The target is Regulator of ribonuclease activity A from Vibrio, possibly a single domain of it.

Target sequence: MNEHYEQKLKQALRQKSVMPYLTIILGPTKEQCPVHTKNKGLVLPVDDRYWTEFPMRETSACRCSIRQVSKYEYQKLKAEGVLEVPVD

Starting nanobody (VHH), numbered sequentially rather than by an antibody scheme: EVQLVESGGGLVQPGGSLTLSCAASGSIPQLLVMAWYRQAPGKKRELVAGIISDVNTEYMDSVKGRFTISRDNAKNSVYLQMNSLRAEDTAVYYCAASRGRGTRGTLDYWGQGTLVTVSS

The two are predicted to dock like this:
Amino acid sequence: MNEHYEQKLKQALRQKSVMPYLTIILGPTKEQCPVHTKNKGLVLPVDDRYWTEFPMRETSACRCSIRQVSKYEYQKLKAEGVLEVPVD
Amino acid sequence: EVQLVESGGGLVQPGGSLTLSCAASGSIPQLLVMAWYRQAPGKKRELVAGIISDVNTEYMDSVKGRFTISRDNAKNSVYLQMNSLRAEDTAVYYCAASRGRGTRGTLDYWGQGTLVTVSS
């Protein structure tokens, strides 16, 4: 696992009670990351196994990162229907 | 190639219960999304329930509180527990799965379907 990503994930786990969710930040060249581009808009709990099973920056082609998401932002996205595309 | 195989369909009385199972086989390391869809005669196929990754679930409104989706990641399997079944739940149920979420909304893999008939 990339050391920078691992440290960000550990920090997010420590802050779970305040910022319980994570979302994907795509890198500047989105088309170069086939793993995470398909998951644009995904918001999952900080402790979901997705974040360890699809880690950011495992190859030089991946410039993706994570951003913490509050309970308020999560509820707003859900109310706006942004999170209602769970499966296609 | 990934293959999805459903089982557990059948005839059941209104108010009854049924458990659908779906196993994924083949050389694929991980499925992000697993879901159940259904299609009744003369109707469009509709999402019944989906599970994203480990615990993040979504249900169509008419099945909330009656149906439960779960998965076993070690077996690449997904289950649908259906309780308090109604005649309107009669349909062919399809297992579907995907490695990613997708921006336009189609899942990568589909099973052949299992028939659920709810009849008095």

All structures and effects described here are computed, not measured, and each outcome comes from comparing predicted interfaces.

Round 1 introduces I52→P in CDR2 of the binder. The starting design, which serves as the first baseline, cannot be placed reliably on the target, so I52 has no assignable contacts. With I52→P, the binder is predicted to bind less tightly, and the baseline is retained. The variant's placement is also uncertain. Proline removes a backbone NH and restricts the chain, which may distort the start of CDR2.

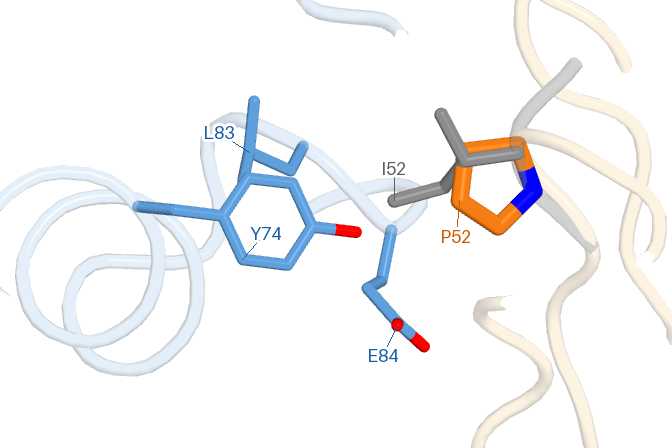
Binder I52→P near target Y74, L83 and E84, with the old binder laid onto the new pose, the old side chain in gray, the new one in orange and target residues in blue. Throughout, dashed lines are the polar contacts of just the one model drawn; a bond that most other predictions lack is treated as absent in the text.

Round 2 tests G50→A, adding a methyl group at a CDR2 position with no established partner. Grafting it onto the baseline leaves the predicted grip on the target about the same, and it is not carried forward. In the variant, A50 rests against target V85, but this small nonpolar contact brings no evident advantage.

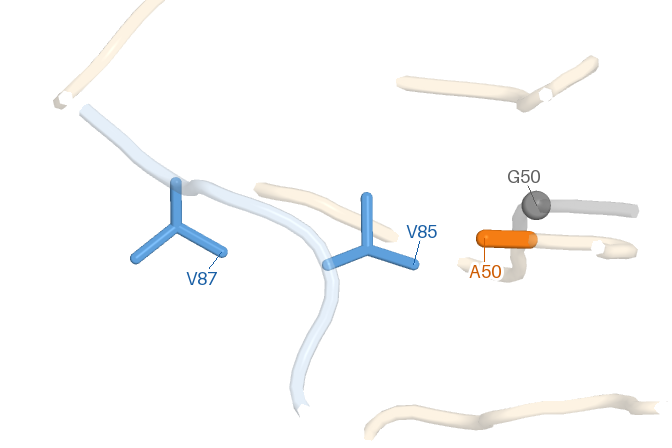
Binder G50→A, shown with target V85 and V87.

Round 3 moves to CDR3 with G105→S, replacing a glycine whose contacts are unknown. The resulting binder is expected to be on par with the baseline, which stays in place. No dependable pose emerges, so there is no telling whether the added hydroxyl finds a partner.

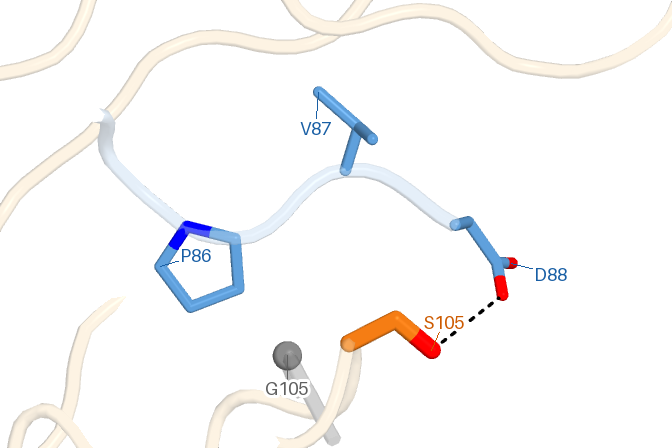
Binder G105→S, shown with target P86, V87 and D88.

In round 4, L107→F is examined, exchanging a CDR3 leucine of undetermined contacts for an aromatic residue. Predicted binding is essentially unaffected, and the leucine is kept. F107 only grazes target V85 and P86, perhaps burying too little of its ring to matter.

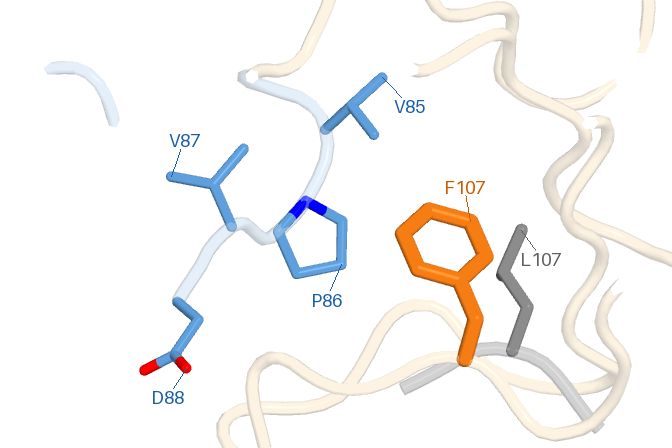
Binder L107→F beside target V85, P86, V87 and D88.

Round 5 combines D54→P in CDR2 with G102→D in CDR3; neither original residue has a defined partner. The variant underperforms the baseline in predicted binding and is set aside. Its position on the target is unresolved, so contacts offer no explanation. Both substitutions restrict backbone freedom, and together they move a negative charge between loops, but their effects cannot be separated.

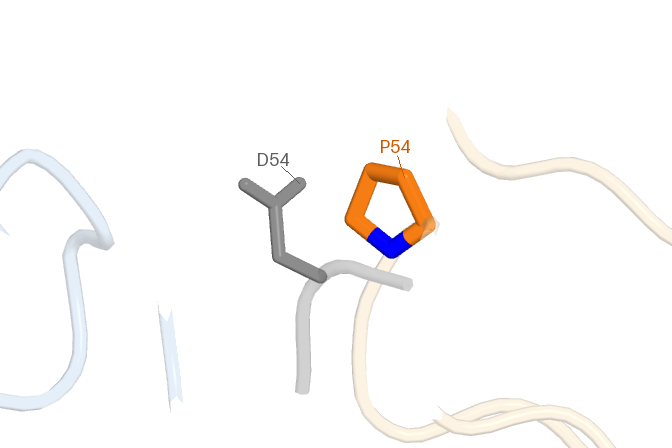
Binder D54→P, with the old binder laid onto the new pose and no target residue near enough to be drawn.

Round 6 pairs L32→V in CDR1 with D54→G in CDR2, again with no baseline contacts to go on. Carrying both, the nanobody is predicted to be a weaker binder, and neither is kept. The variant has no reliable placement. A shorter hydrophobic side chain, a missing carboxylate or a more flexible CDR2 could each contribute.

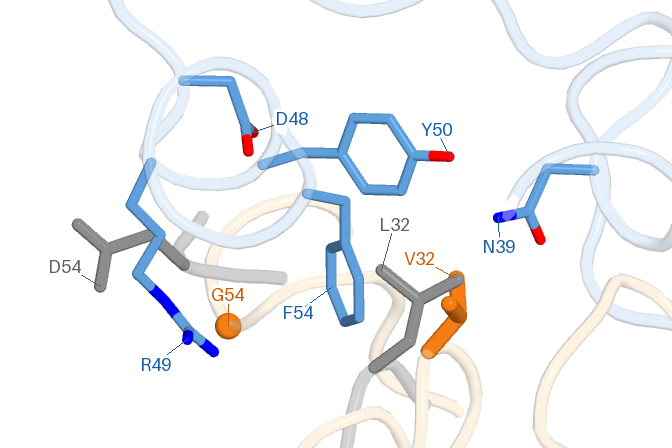
Binder L32→V and D54→G, shown with target N39, D48, R49, Y50 and F54.

Round 7 makes the substitution A35→F at the end of CDR1, where the alanine has no known target contact. With A35→F, the binder is modelled as binding less tightly, and the baseline stands. The pose remains uncertain. One possibility is that a bulky ring in place of a methyl group crowds neighboring binder residues.

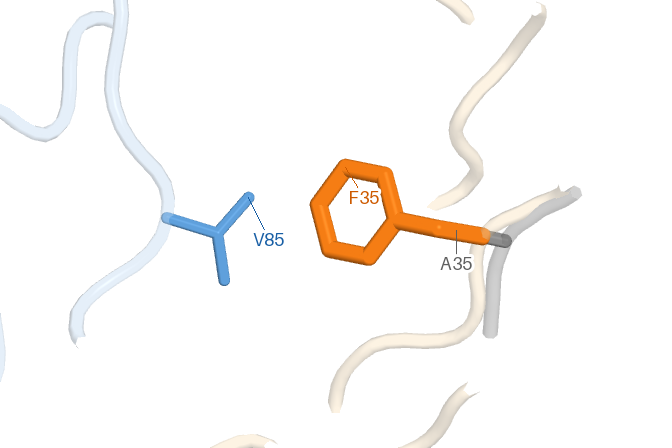
Binder A35→F near target V85, with the old binder superposed on the new pose.

Round 8 alters two adjacent CDR2 residues of unassigned contacts, through I52→N and S53→D. Grafting the pair onto the baseline loosens its predicted grip, so both are dropped. No trustworthy contacts are available for the variant. As in round 1, losing the isoleucine accompanies a poorer result, although here the new negative charge could equally be responsible.

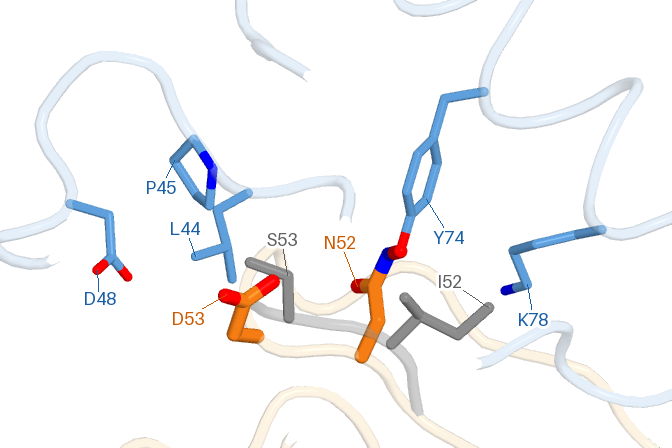
Binder I52→N and S53→D with target L44, P45, D48, Y74 and K78, the old binder being laid onto the new pose.

Round 9 changes the same serine alone, with S53→Q, its partners still undefined. This substitution is expected to give a poorer binder than the baseline and is not retained. The complex is again too uncertain to interpret, though the result would fit a preference for a short side chain at this position.

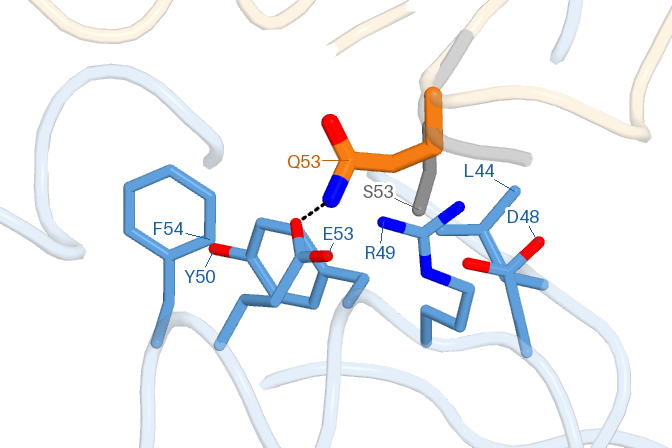
Binder S53→Q among target L44, D48, R49, Y50, E53 and F54.

Round 10 examines G100→N in CDR3, at a glycine with no assignable contact. Predicted binding is greatly enhanced, and the variant becomes the baseline. The binder now has a defined pose, in which N100 lies against target K38 and N39 and hydrogen-bonds to N39. The amide probably anchors CDR3 to this polar target loop, and replacing glycine may also reduce the flexibility that must be given up on binding.

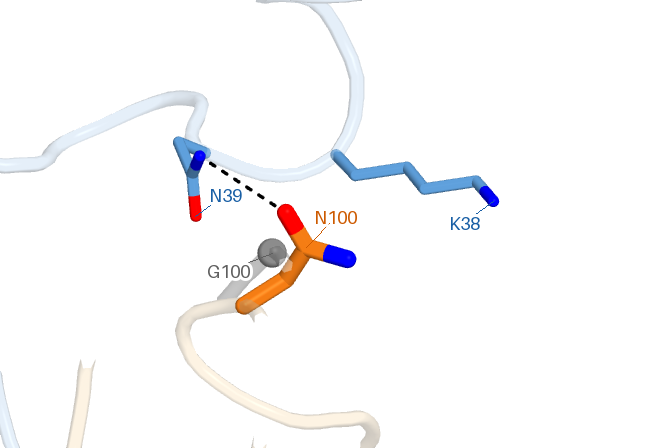
Binder G100→N beside target K38 and N39.

Round 11 tests N56→W in CDR2. In the baseline, N56 contacts target L44 and P45 and hydrogen-bonds to target Y74. The variant's computed binding falls short of the baseline's, and the asparagine stays. W56 leans on target Y74 and L83 without the hydrogen bond. Binder Q30 and V55 gain contacts with target E53 and P45, respectively, while binder L47, I52 and L107 lose theirs with target V85, L44 and P86. The large ring seems to trade a specific polar bond for packing that unsettles hydrophobic contacts elsewhere.

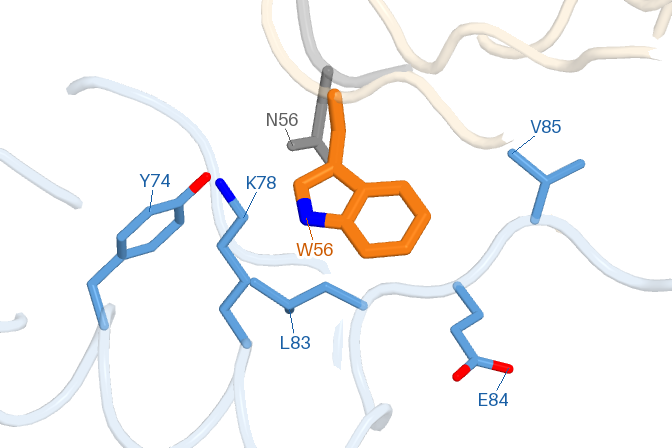
Binder N56→W with target Y74, K78, L83, E84 and V85, the old binder being superposed on the new pose.

Round 12 introduces P29→R in CDR1, where the proline makes no consistent contact with the target. Carrying it, the nanobody is predicted to be a stronger binder, and this design becomes the baseline. R29 forms a salt bridge with target E53, and both packs against target R49 and makes a backbone hydrogen bond to it. Neighboring binder Q30 gives up its hydrogen bond to target E53 and its packing on target F54. The new links to this target helix apparently outweigh those losses and the closeness of two positively charged arginines.

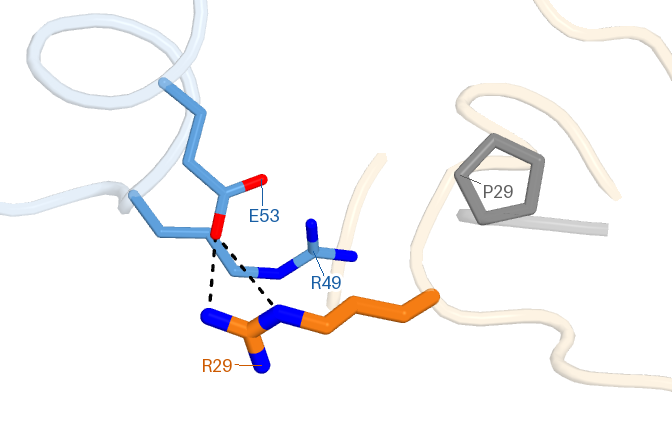
Binder P29→R near target R49 and E53, with the old binder laid onto the new pose.

Round 13 returns to CDR2 with S53→R. The serine now touches target L44 and hydrogen-bonds to target D48. With S53→R, the binder is predicted to bind far less tightly, and the substitution is rejected. R53 still meets L44 and forms a salt bridge with D48, but brings its charge close to target R49. Binder R29 loses its backbone hydrogen bond and packing with R49, and binder D54 also stops packing there. New contacts from binder V55 to target P45 and Y74, and from binder N56 to target L83, do not compensate. Repulsion may contribute, but since neutral glutamine also fares poorly in round 9, side-chain length is a plausible common cause.

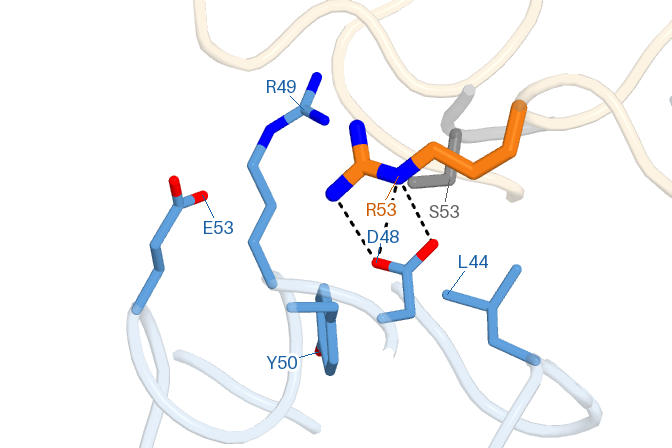
Binder S53→R among target L44, D48, R49, Y50 and E53.

Round 14 tests Q30→V in CDR1, where the glutamine only brushes target F54. Adding it to the baseline loosens the modelled grip on the target, so Q30 remains. V30 packs against target R49, E53 and F54, while binder V55 reaches target P45 and binder N73 reaches target R49. However, binder R29 again loses its packing and backbone hydrogen bond with R49. The added nonpolar contact, partly against charged residues, may be worth less than the arrangement it displaces.

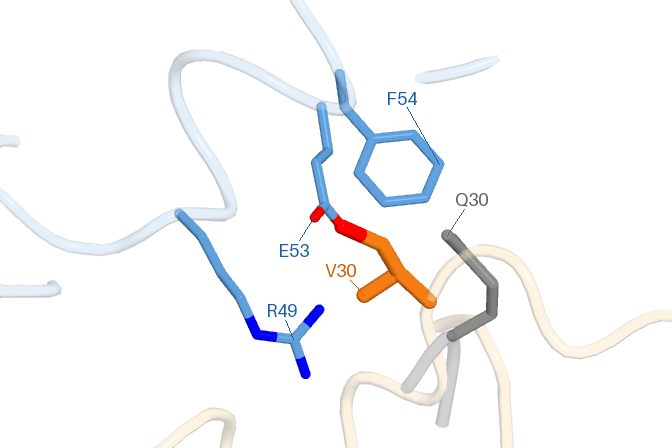
Binder Q30→V beside target R49, E53 and F54.

Round 15 makes the substitution L32→S in CDR1, at a leucine that rests on target L42. The expected result is a much poorer binder than the baseline, which is retained. The variant can no longer be placed reliably on the target. This suggests that the leucine pair is an important hydrophobic contact, one that a small polar serine cannot supply.

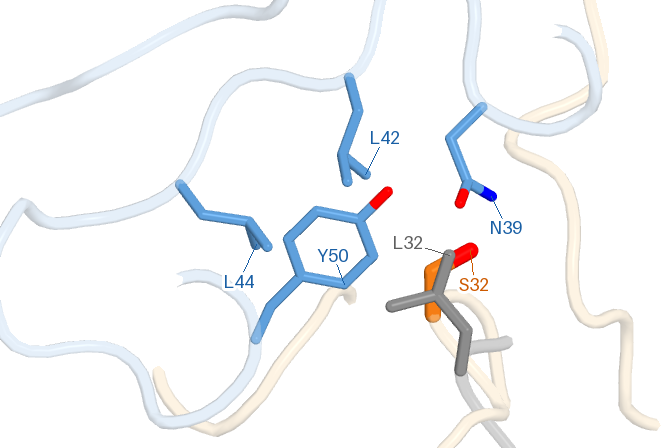
Binder L32→S, shown with target N39, L42, L44 and Y50.

In round 16, L32→Y and D54→T are examined together. Binder L32 contacts target L42, while binder D54 packs and forms a salt bridge with target R49, close to the like charge of target D48. Predicted binding is sharply diminished, and neither substitution is kept. A defined pose is lost once more. Tyrosine may fit poorly in the leucine's place, and threonine cannot form the salt bridge, but this round does not distinguish the two.

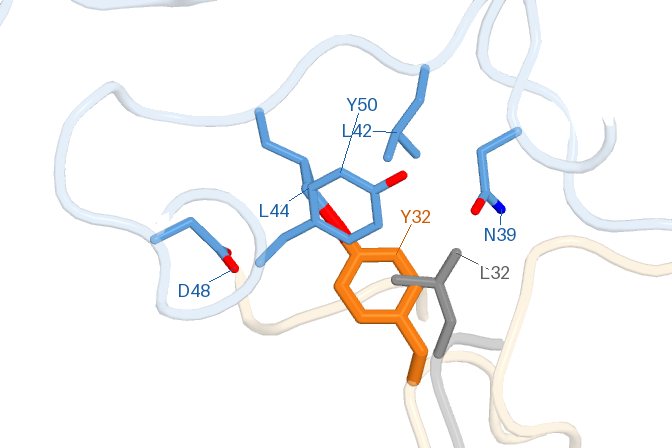
Binder L32→Y, shown with target N39, L42, L44, D48 and Y50.

Round 17 combines E58→K in CDR2 with R101→I in CDR3. E58 lies against target E84 and hydrogen-bonds to the backbone of target E84 and V85. R101 contacts target N39, G41 and L42, bonds through its own backbone to N39, and hydrogen-bonds to the backbone of target K40 and V82. The variant far outperforms the baseline in predicted binding, and both substitutions are adopted.

K58 forms a salt bridge with target E84, packs on E84 and V85, and hydrogen-bonds to the backbone of target V87. I101 keeps the backbone bond to target N39 and the packing on N39 and L42. The pose also shifts: binder R29 leaves target R49 for target F54, binder I28 takes up a backbone hydrogen bond to R49, and binder Q30 bonds to target D48. Lysine plausibly complements the acidic E84 better than glutamate does, and isoleucine suits the nonpolar L42, but neither substitution can be credited alone.

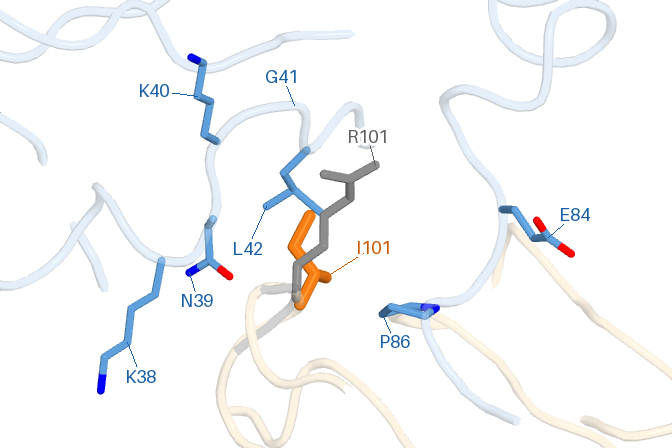
Binder R101→I with target K38, N39, K40, G41, L42, E84 and P86.

The best design of the series carries P29→R, E58→K, G100→N and R101→I. Its interface is modelled with confidence, and it is predicted to bind far better than the starting design.

Final sequence: EVQLVESGGGLVQPGGSLTLSCAASGSIRQLLVMAWYRQAPGKKRELVAGIISDVNTKYMDSVKGRFTISRDNAKNSVYLQMNSLRAEDTAVYYCAASRNIGTRGTLDYWGQGTLVTVSS

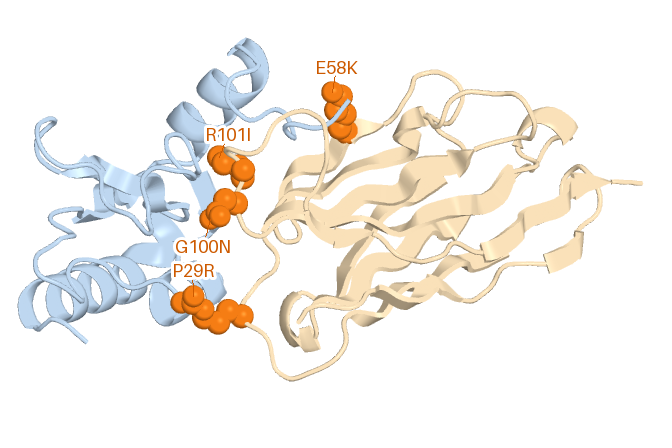
The whole final complex, with the target in pale blue, the binder in pale orange and the side chains that differ from the start as orange spheres.

Overall, the predictions favor a binder that engages this target through all three CDRs. Along target K38 to L42, they favor asparagine at binder position 100 to hydrogen-bond with N39, the only single substitution giving a large gain, supported by backbone bonds from positions 101 and 102. Target L42 is best met by hydrophobic side chains: leucine at binder position 32, which also touches target Y50, and possibly isoleucine at 101. Along target E84 to D88, the favored design sets a positive charge at position 58 opposite E84, although that lysine is only tested together with I101. Binder V33, L47, I52 and L107 cover the nonpolar run of target V85, P86 and V87.

Around target D48 to F54, the predictions favor arginine over proline at binder position 29, though its partners vary with the pose. They also favor glutamine at 30 and a small serine at 53, which both hydrogen-bond to target D48 in the final complex, as does framework N73. Asparagine at 56 supplies a hydrogen bond to target Y74. They disfavor long side chains at 53, tryptophan at 56, valine at 30, phenylalanine at 35 and proline at 52, and every variant that replaces L32 fares worse. An added salt bridge or extra packing is not expected to help if it dislodges useful contacts elsewhere.